Tuning a minibinder for a Vibrio cholerae type III secretion protein

The starting design is a 65-residue helical minibinder that lies across strands and helices of its target, a type III secretion protein from Vibrio cholerae.

Target sequence: MKFILNFFLCLLITACANEKTTVIGEFDSRDIANKVLVLLSNYDIEAALTRQKDSYIVSVNEANELNARIILTKYNFYFVDDSLNELLESKFSSLSKLETVKSNLLLSKDIHNKLSALPNVMKVSVIVNGEKNKRVAVMVMSIDELSIENKKNINDFLIGIMSETDTVTVKYFVHRGVNDLLAEKVPFSTP

Starting design: PEYSYDEIWDAVQNRDAKKLAEILKDIFGLDLTEEDMEAALKLSKGNLDIFMYLAFQIFDEKENQ

Predicted starting complex, target first:
């Protein structure tokens, strides 16, 4: 009787050995931190949100740290603006082209920030290039398919900030969780 | 054809120039060569947003003569 109880207690202690957590991100916005939690949940990674006065800390089980960091990198939650600007400056030697590229980059970041604030939008990639006849290309990834009204509002916003000679292309992607990805690995999308 | 975000991101990590030229043509109508994609991939160093920006810049330069 005593030996069976002691053995069972040891088994319980061993089962708890892998419950350490680690911080994978610190965010100034609750909305961004919540998007990270939803994104990780769709990859079957449980994450915790801890509020400090000025920031929101996201942590995961240590066993999931590498995968969580890869996912956040993939969806650009670790983006560093200065790296992109430095790369573009080193690549372009024409001063007038450099000014156009910087202006377009600032516009792309403004569009990115405004669209990323929308509910159900997980990630936005925005490219702006050209001088008089600009091309604006937007990739919107959402948790669920956006309603027709939401897509119209996004399209109207983009058209409203562009001139008549500009080209706007918007492509919408739906984020798929692990279960949805497994269900669609069969050639479901084949015509 | 449909492309997932993961598929596009993976193509950049794998430096799959042929796939990326195909994707950009299908999604955005960009007629770019595999050489253009390899140049953008080399400079982007695995960053999808930088890759996309460089690809659009190459396209714009070709269209402006």
């Amino acid at each position: 009787m005593k030996f069976i109880l002691n053995f069972f207690l040891c088994l319980l202690i061993t089962a708890c050995a892998n419950e350490k957590t680690t911080v994978i991100g610190e965010f100034d916005s609750r909305d961004i931190a919540n998007k990270v939690l939803v994104l990780l949940s769709n990859y079957d990674i449980e994450a915790a949100l801890t509020r400090q006065k000025d920031s929101y800390i996201v942590s995961v089980n240590e066993a999931n740290e590498l995968n969580a960091r890869i996912i956040l990198t993939k969806y650009n939650f670790y983006f560093v603006d200065d790296s992109l600007n430095e790369l573009l400056e080193s690549k372009f030697s024409s001063l007038s082209k450099l000014e156009t590229v910087k202006s377009n980059l600032l516009l792309s970041k403004d569009i990115h920030n405004k669209l990323s604030a929308l509910p159900n939008v997980m990630k936005v990639s925005v490219i702006v290039n050209g001088e008089k006849n600009k091309r604006v290309a937007v990739m919107v990834m959402s948790i669920d398919e956006l309603s027709i009204e939401n897509k119209k509002n996004i399209n109207d916003f983009l058209i409203g900030i562009m001139s008549e000679t500009d080209t706007v292309t918007v492509k919408y992607f739906v984020h798929r969780g692990v279960n949805d990805l497994l269900a669609e690995k069969v050639p479901f999308s084949t015509p | 054809p449909e492309y997932s975000y993961d598929e596009i991101w993976d193509a950049v990590q794998n430096r799959d120039a042929k796939k990326l030229a195909e994707i950009l043509k299908d999604i955005f109508g960009l007629d770019l060569t595999e050489e253009d994609m390899e140049a953008a991939l080399k400079l982007s160093k695995g960053n999808l947003d930088i890759f996309m920006y460089l690809a659009f810049q190459i396209f714009d330069e070709k269209e402006n003569q």

The binder's first helix sits against target K74, M139 and F173, and its second rests on the strands around target A137 and K171. The third reaches target K91, and the fourth runs along target L84, L88, I127 and N129. All structures and binding effects here are computed by a model, not measured. Every substitution is in the binder, and each candidate is made from the running best and compared with it.

1. Binder E35, in helix 3, has no steady contact with the target. What does E35K do to the interaction? Result: Nothing notable; the predicted interaction holds, and the starting design stays. The lysine finds no partner either, which probably explains why reversing the charge matters so little.

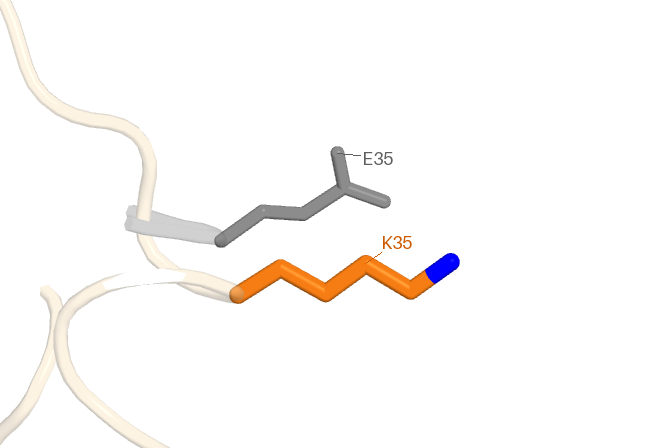
E35K, with no target residue near enough to draw; in the close-ups, old side chains are gray, new ones orange and target residues blue. Throughout, dashed lines are the polar contacts of just the one model drawn; the text follows the consensus of the predictions, so the two can differ.

2. Binder I27, in helix 2, packs against target K171 and F173. Does I27L weaken or strengthen the association? Result: It strengthens the predicted association and becomes the running best. The packing gives way to a hydrogen bond from the backbone of L27 to target K171. Moving the side chain's branch outward may let the main chain settle closer.

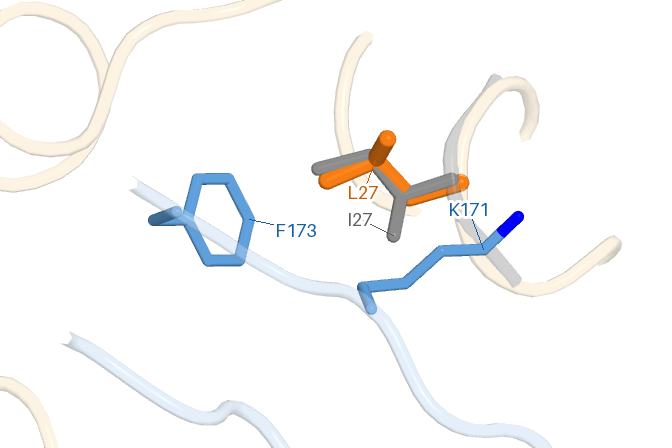
I27L beside target K171 and F173.

3. Binder F56, in helix 4, lies on target I127, R135 and A137, and its backbone hydrogen-bonds to target N129. Does the F56L variant gain or lose affinity? Result: It loses predicted affinity and is set aside. The model cannot place this binder with confidence, so the reason is uncertain, but leucine may cover the strands less well than a flat ring.

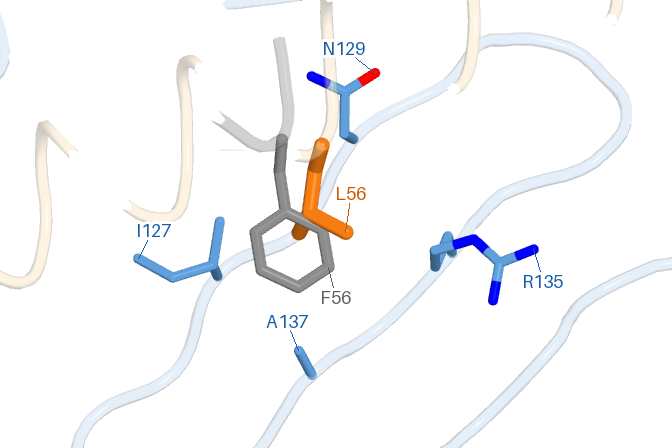
F56L with target I127, N129, R135 and A137.

4. Binder W9, in helix 1, touches target T73 and K74 and hydrogen-bonds to the backbone of T73. Binder Y53, in helix 4, packs against target L84, L88, L105 and I127. How does W9Y+Y53R affect the interaction? Result: The modelled interaction holds, and neither substitution is kept. Y9 retains only target K74. R53 loses target L88 but hydrogen-bonds to S108 and the backbone of V126, so gains and losses may cancel.

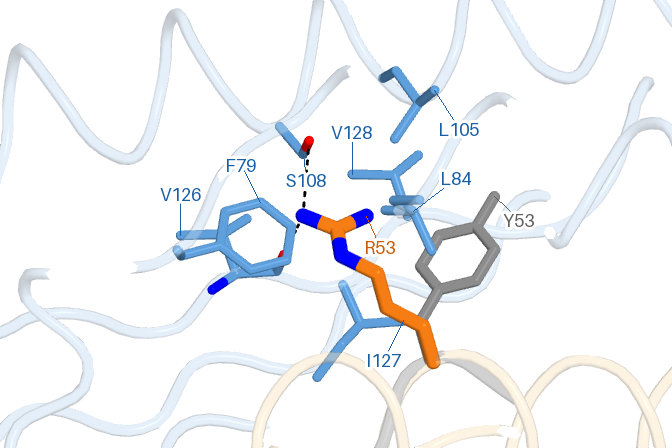
Y53R among target F79, L84, L105, S108, V126, I127 and V128.

5. Binder M52, in helix 4, rests on target I127. Does M52L make the association weaker or stronger? Result: Neither, by prediction, so methionine stays. Leucine rests on the same target residue, suggesting that either medium-sized nonpolar side chain serves.

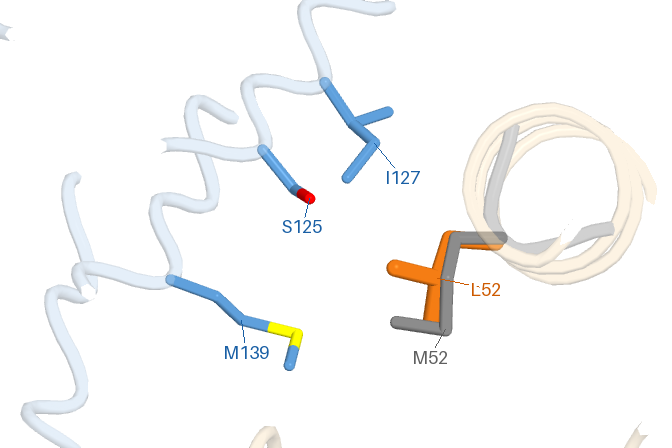
M52L near target S125, I127 and M139.

6. Binder D49, in helix 4, hydrogen-bonds to target N76 and S125 and forms a salt bridge with K123, while binder Y53 sits among the target's leucines and I127. Does D49H+Y53L gain or lose affinity? Result: Predicted affinity is about the same, and the pair is dropped. H49 gives up the salt bridge, keeps the bond to target S125 and packs against N76 and F79. L53 reaches only target L84 and I127. The salt bridge looks dispensable, though one substitution could mask the other.

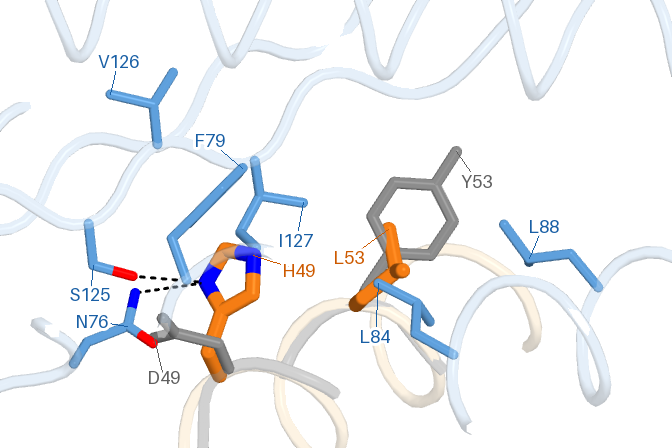
D49H+Y53L with target N76, F79, L84, L88, S125, V126 and I127.

7. Binder F56 spans target I127, R135 and A137. What does F56G do to the interaction? Result: It loosens the predicted interaction and is discarded. Glycine only grazes target I127 and N129. New contacts elsewhere, such as binder L30 on target I127, apparently fail to replace the ring, and glycine may also make the helix less stable.

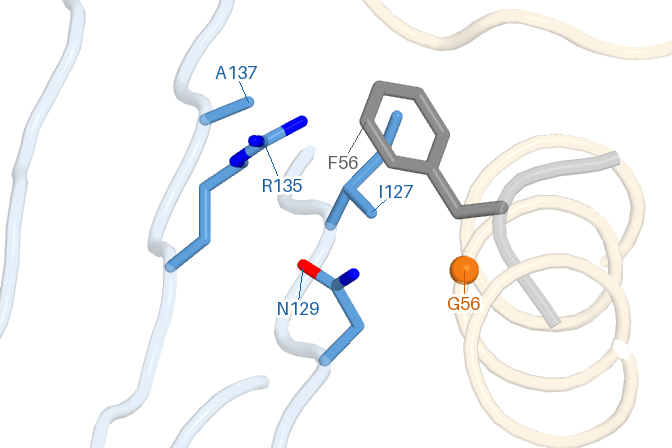
F56G with target I127, N129, R135 and A137.

8. Binder I8, in helix 1, packs against target F173. Does I8P weaken or strengthen the association? Result: It greatly weakens the predicted association and is not kept. No reliable bound arrangement emerges. Proline lacks the backbone hydrogen that a helix needs, so the cause may be a distorted helix as much as lost packing.

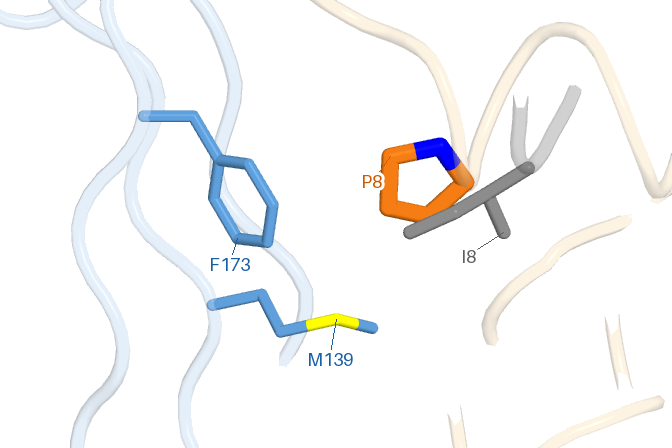
I8P beside target M139 and F173.

9. Binder D49 makes polar contacts with target N76, K123 and S125, and binder Y53 touches target L84, L88, L105 and I127. Does D49Y+Y53F gain or lose affinity? Result: It gains a great deal of predicted affinity and becomes the running best. Y49 packs against target F79, S125 and I127 and hydrogen-bonds to the backbone of V126. F53 settles on target L88 and V101, and binder L54 now meets target L87. The rings plausibly fill this largely nonpolar region better, but the gain belongs to the pair.

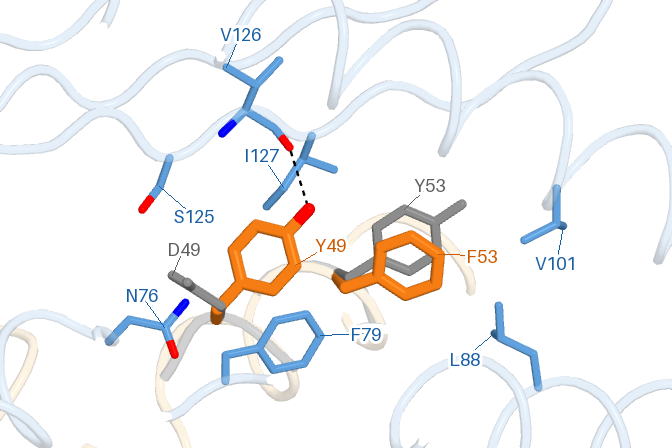
D49Y+Y53F among target N76, F79, L88, V101, S125, V126 and I127.

10. Binder L54, in helix 4, now leans on target L87. How does L54E change the interaction? Result: The modelled interaction loosens, so leucine stays. Glutamate leaves target L87 for a salt bridge with K91. The charge pair apparently does not repay the lost hydrophobic contact.

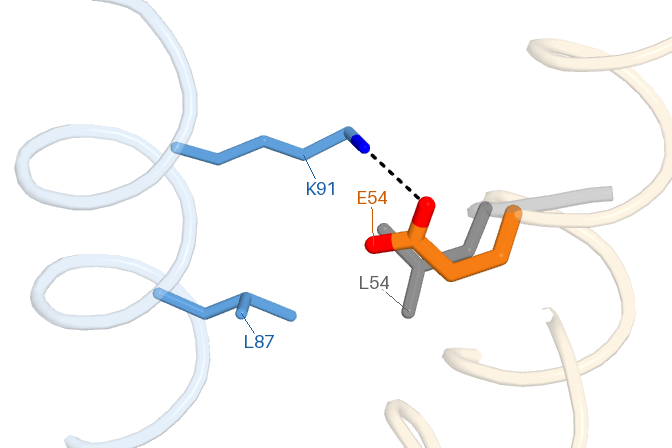
L54E with target L87 and K91.

11. In this running best, binder F56 covers target I127 and A137, with its backbone bonded to N129. Does F56L weaken or strengthen the association here? Result: It sharply weakens the predicted association, and phenylalanine stays. Leucine touches target I127 and R135 but loses A137 and the backbone bond, though binder Q57 now bonds to target N129. Together with candidates 3 and 7, this suggests that the site needs the ring's breadth.

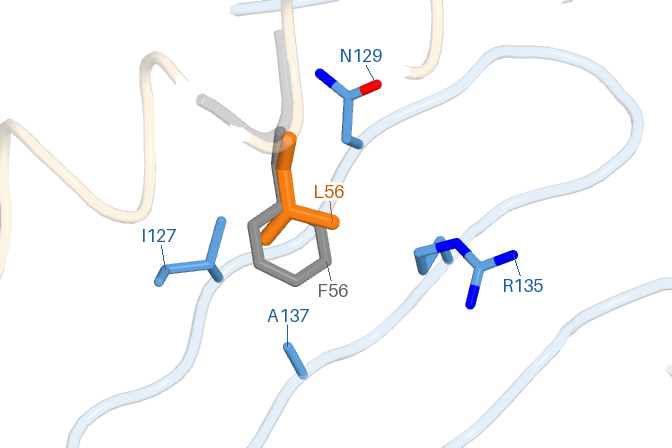
F56L with target I127, N129, R135 and A137.

12. Binder F59, late in helix 4, only brushes target R135. Does F59Q gain or lose affinity? Result: Neither; computed affinity is essentially unchanged, and the substitution is not adopted. Glutamine is just as loosely engaged, so this ring probably contributes little.

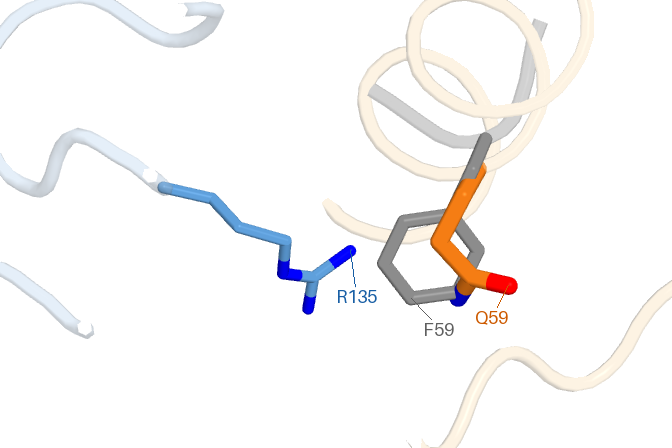
F59Q beside target R135.

13. Binder S4, in a loop, makes glancing contact with target F173. Binder F28, in helix 2, packs against target A137, M139, T169 and K171. What does S4L+F28M do to the interaction? Result: It loosens the predicted interaction greatly, and both are dropped. The model finds no dependable placement. Losing the well-packed ring is the likelier cause, but this candidate cannot separate the substitutions.

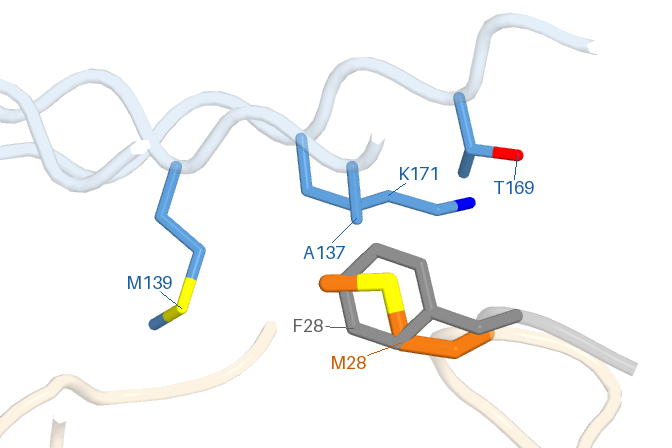
F28M with target A137, M139, T169 and K171.

14. Binder F28 sits on that same patch around target A137 and M139. Does F28E alone weaken or strengthen the association? Result: The predicted association is far weaker, and phenylalanine stays. The bound arrangement is again uncertain. Glutamate would put a charge on a mostly nonpolar surface and, like methionine, offers no flat ring to cover it.

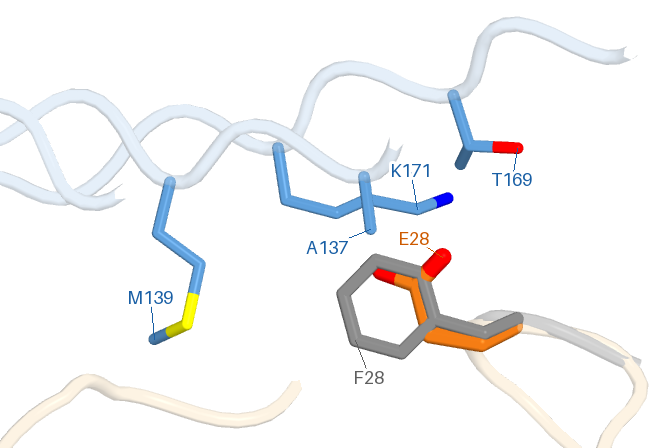
F28E laid onto the earlier design's pose, with target A137, M139, T169 and K171.

15. Binder A39, in helix 3, makes no lasting contact with the target. Does A39E gain or lose affinity? Result: It gains predicted affinity and becomes the running best. Glutamate forms a salt bridge with target K91. L54E reached the same lysine, but here the charge pair costs no existing contact, which likely explains the difference.

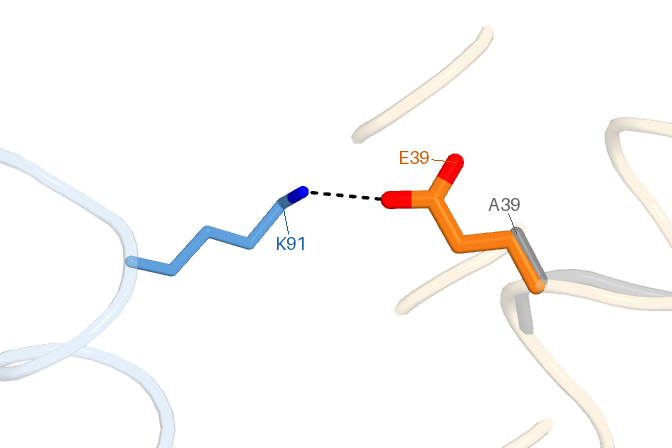
A39E beside target K91.

16. Binder Y49 now packs against target N76, V126 and I127 and hydrogen-bonds to the backbone of V126. What does Y49L do to the interaction? Result: The predicted interaction becomes much looser, so tyrosine stays. Leucine only skims target N76 and S125. It is shorter and has no hydroxyl, which suggests that nonpolar character alone is not enough.

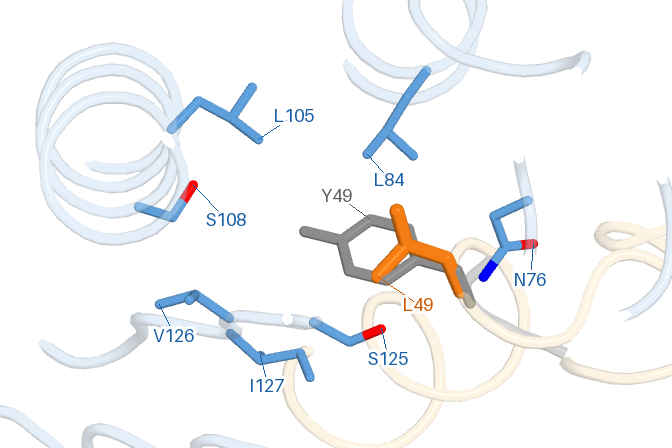
Y49L among target N76, L84, L105, S108, S125, V126 and I127.

17. Binder Y49 still holds its place against target N76, V126 and I127. Does Y49R weaken or strengthen the association? Result: It weakens the modelled association greatly and is set aside. Arginine makes only faint contact with target N76 and D81. Despite its length and hydrogen-bonding groups, it apparently cannot reproduce the rigid ring's fit against the strand.

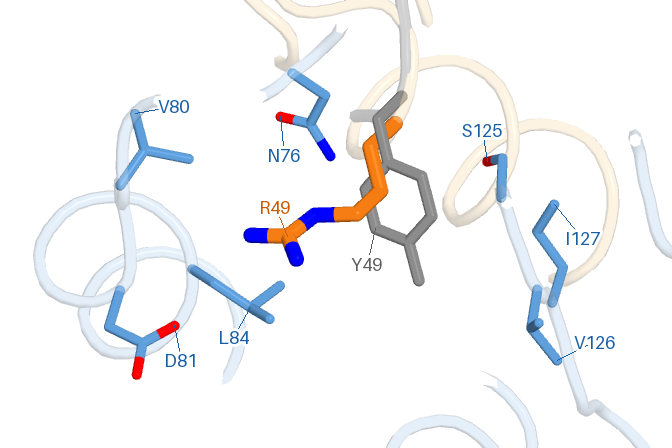
Y49R among target N76, V80, D81, L84, S125, V126 and I127.

The best design overall is candidate 15, which carries I27L+A39E+D49Y+Y53F. It is predicted to bind far better than the starting design, and the model is confident in its interface.

Final design: PEYSYDEIWDAVQNRDAKKLAEILKDLFGLDLTEEDMEEALKLSKGNLYIFMFLAFQIFDEKENQ

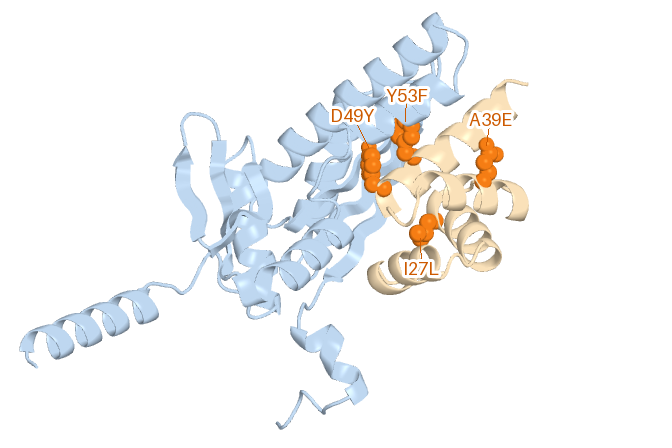
The whole final complex, with the target pale blue, the binder pale orange and the side chains that differ from the start as orange spheres.

What does this target want from a binder? The predictions favor aromatic rings on its strands: binder F28 over target A137 and M139, binder F56 over target I127 and A137, and binder Y49 packed beside target V126 and bonded to its backbone. On the target's helices they favor nonpolar side chains, with binder L54 on target L87 and binder F53, whose benefit is seen only together with Y49, on target L84, L88 and V101. Leucine at binder position 27 is favored beside target K171, as is glutamate at position 39 facing target K91. Binder Y5 and I8 seat the first helix against target F173, while binder positions 35, 52 and 59 tolerate the substitutions tried.

The predictions argue against replacing the rings at binder positions 28, 49 and 56 with smaller or charged side chains, putting proline in the first helix, or trading the hydrophobic contact at position 54 for a salt bridge.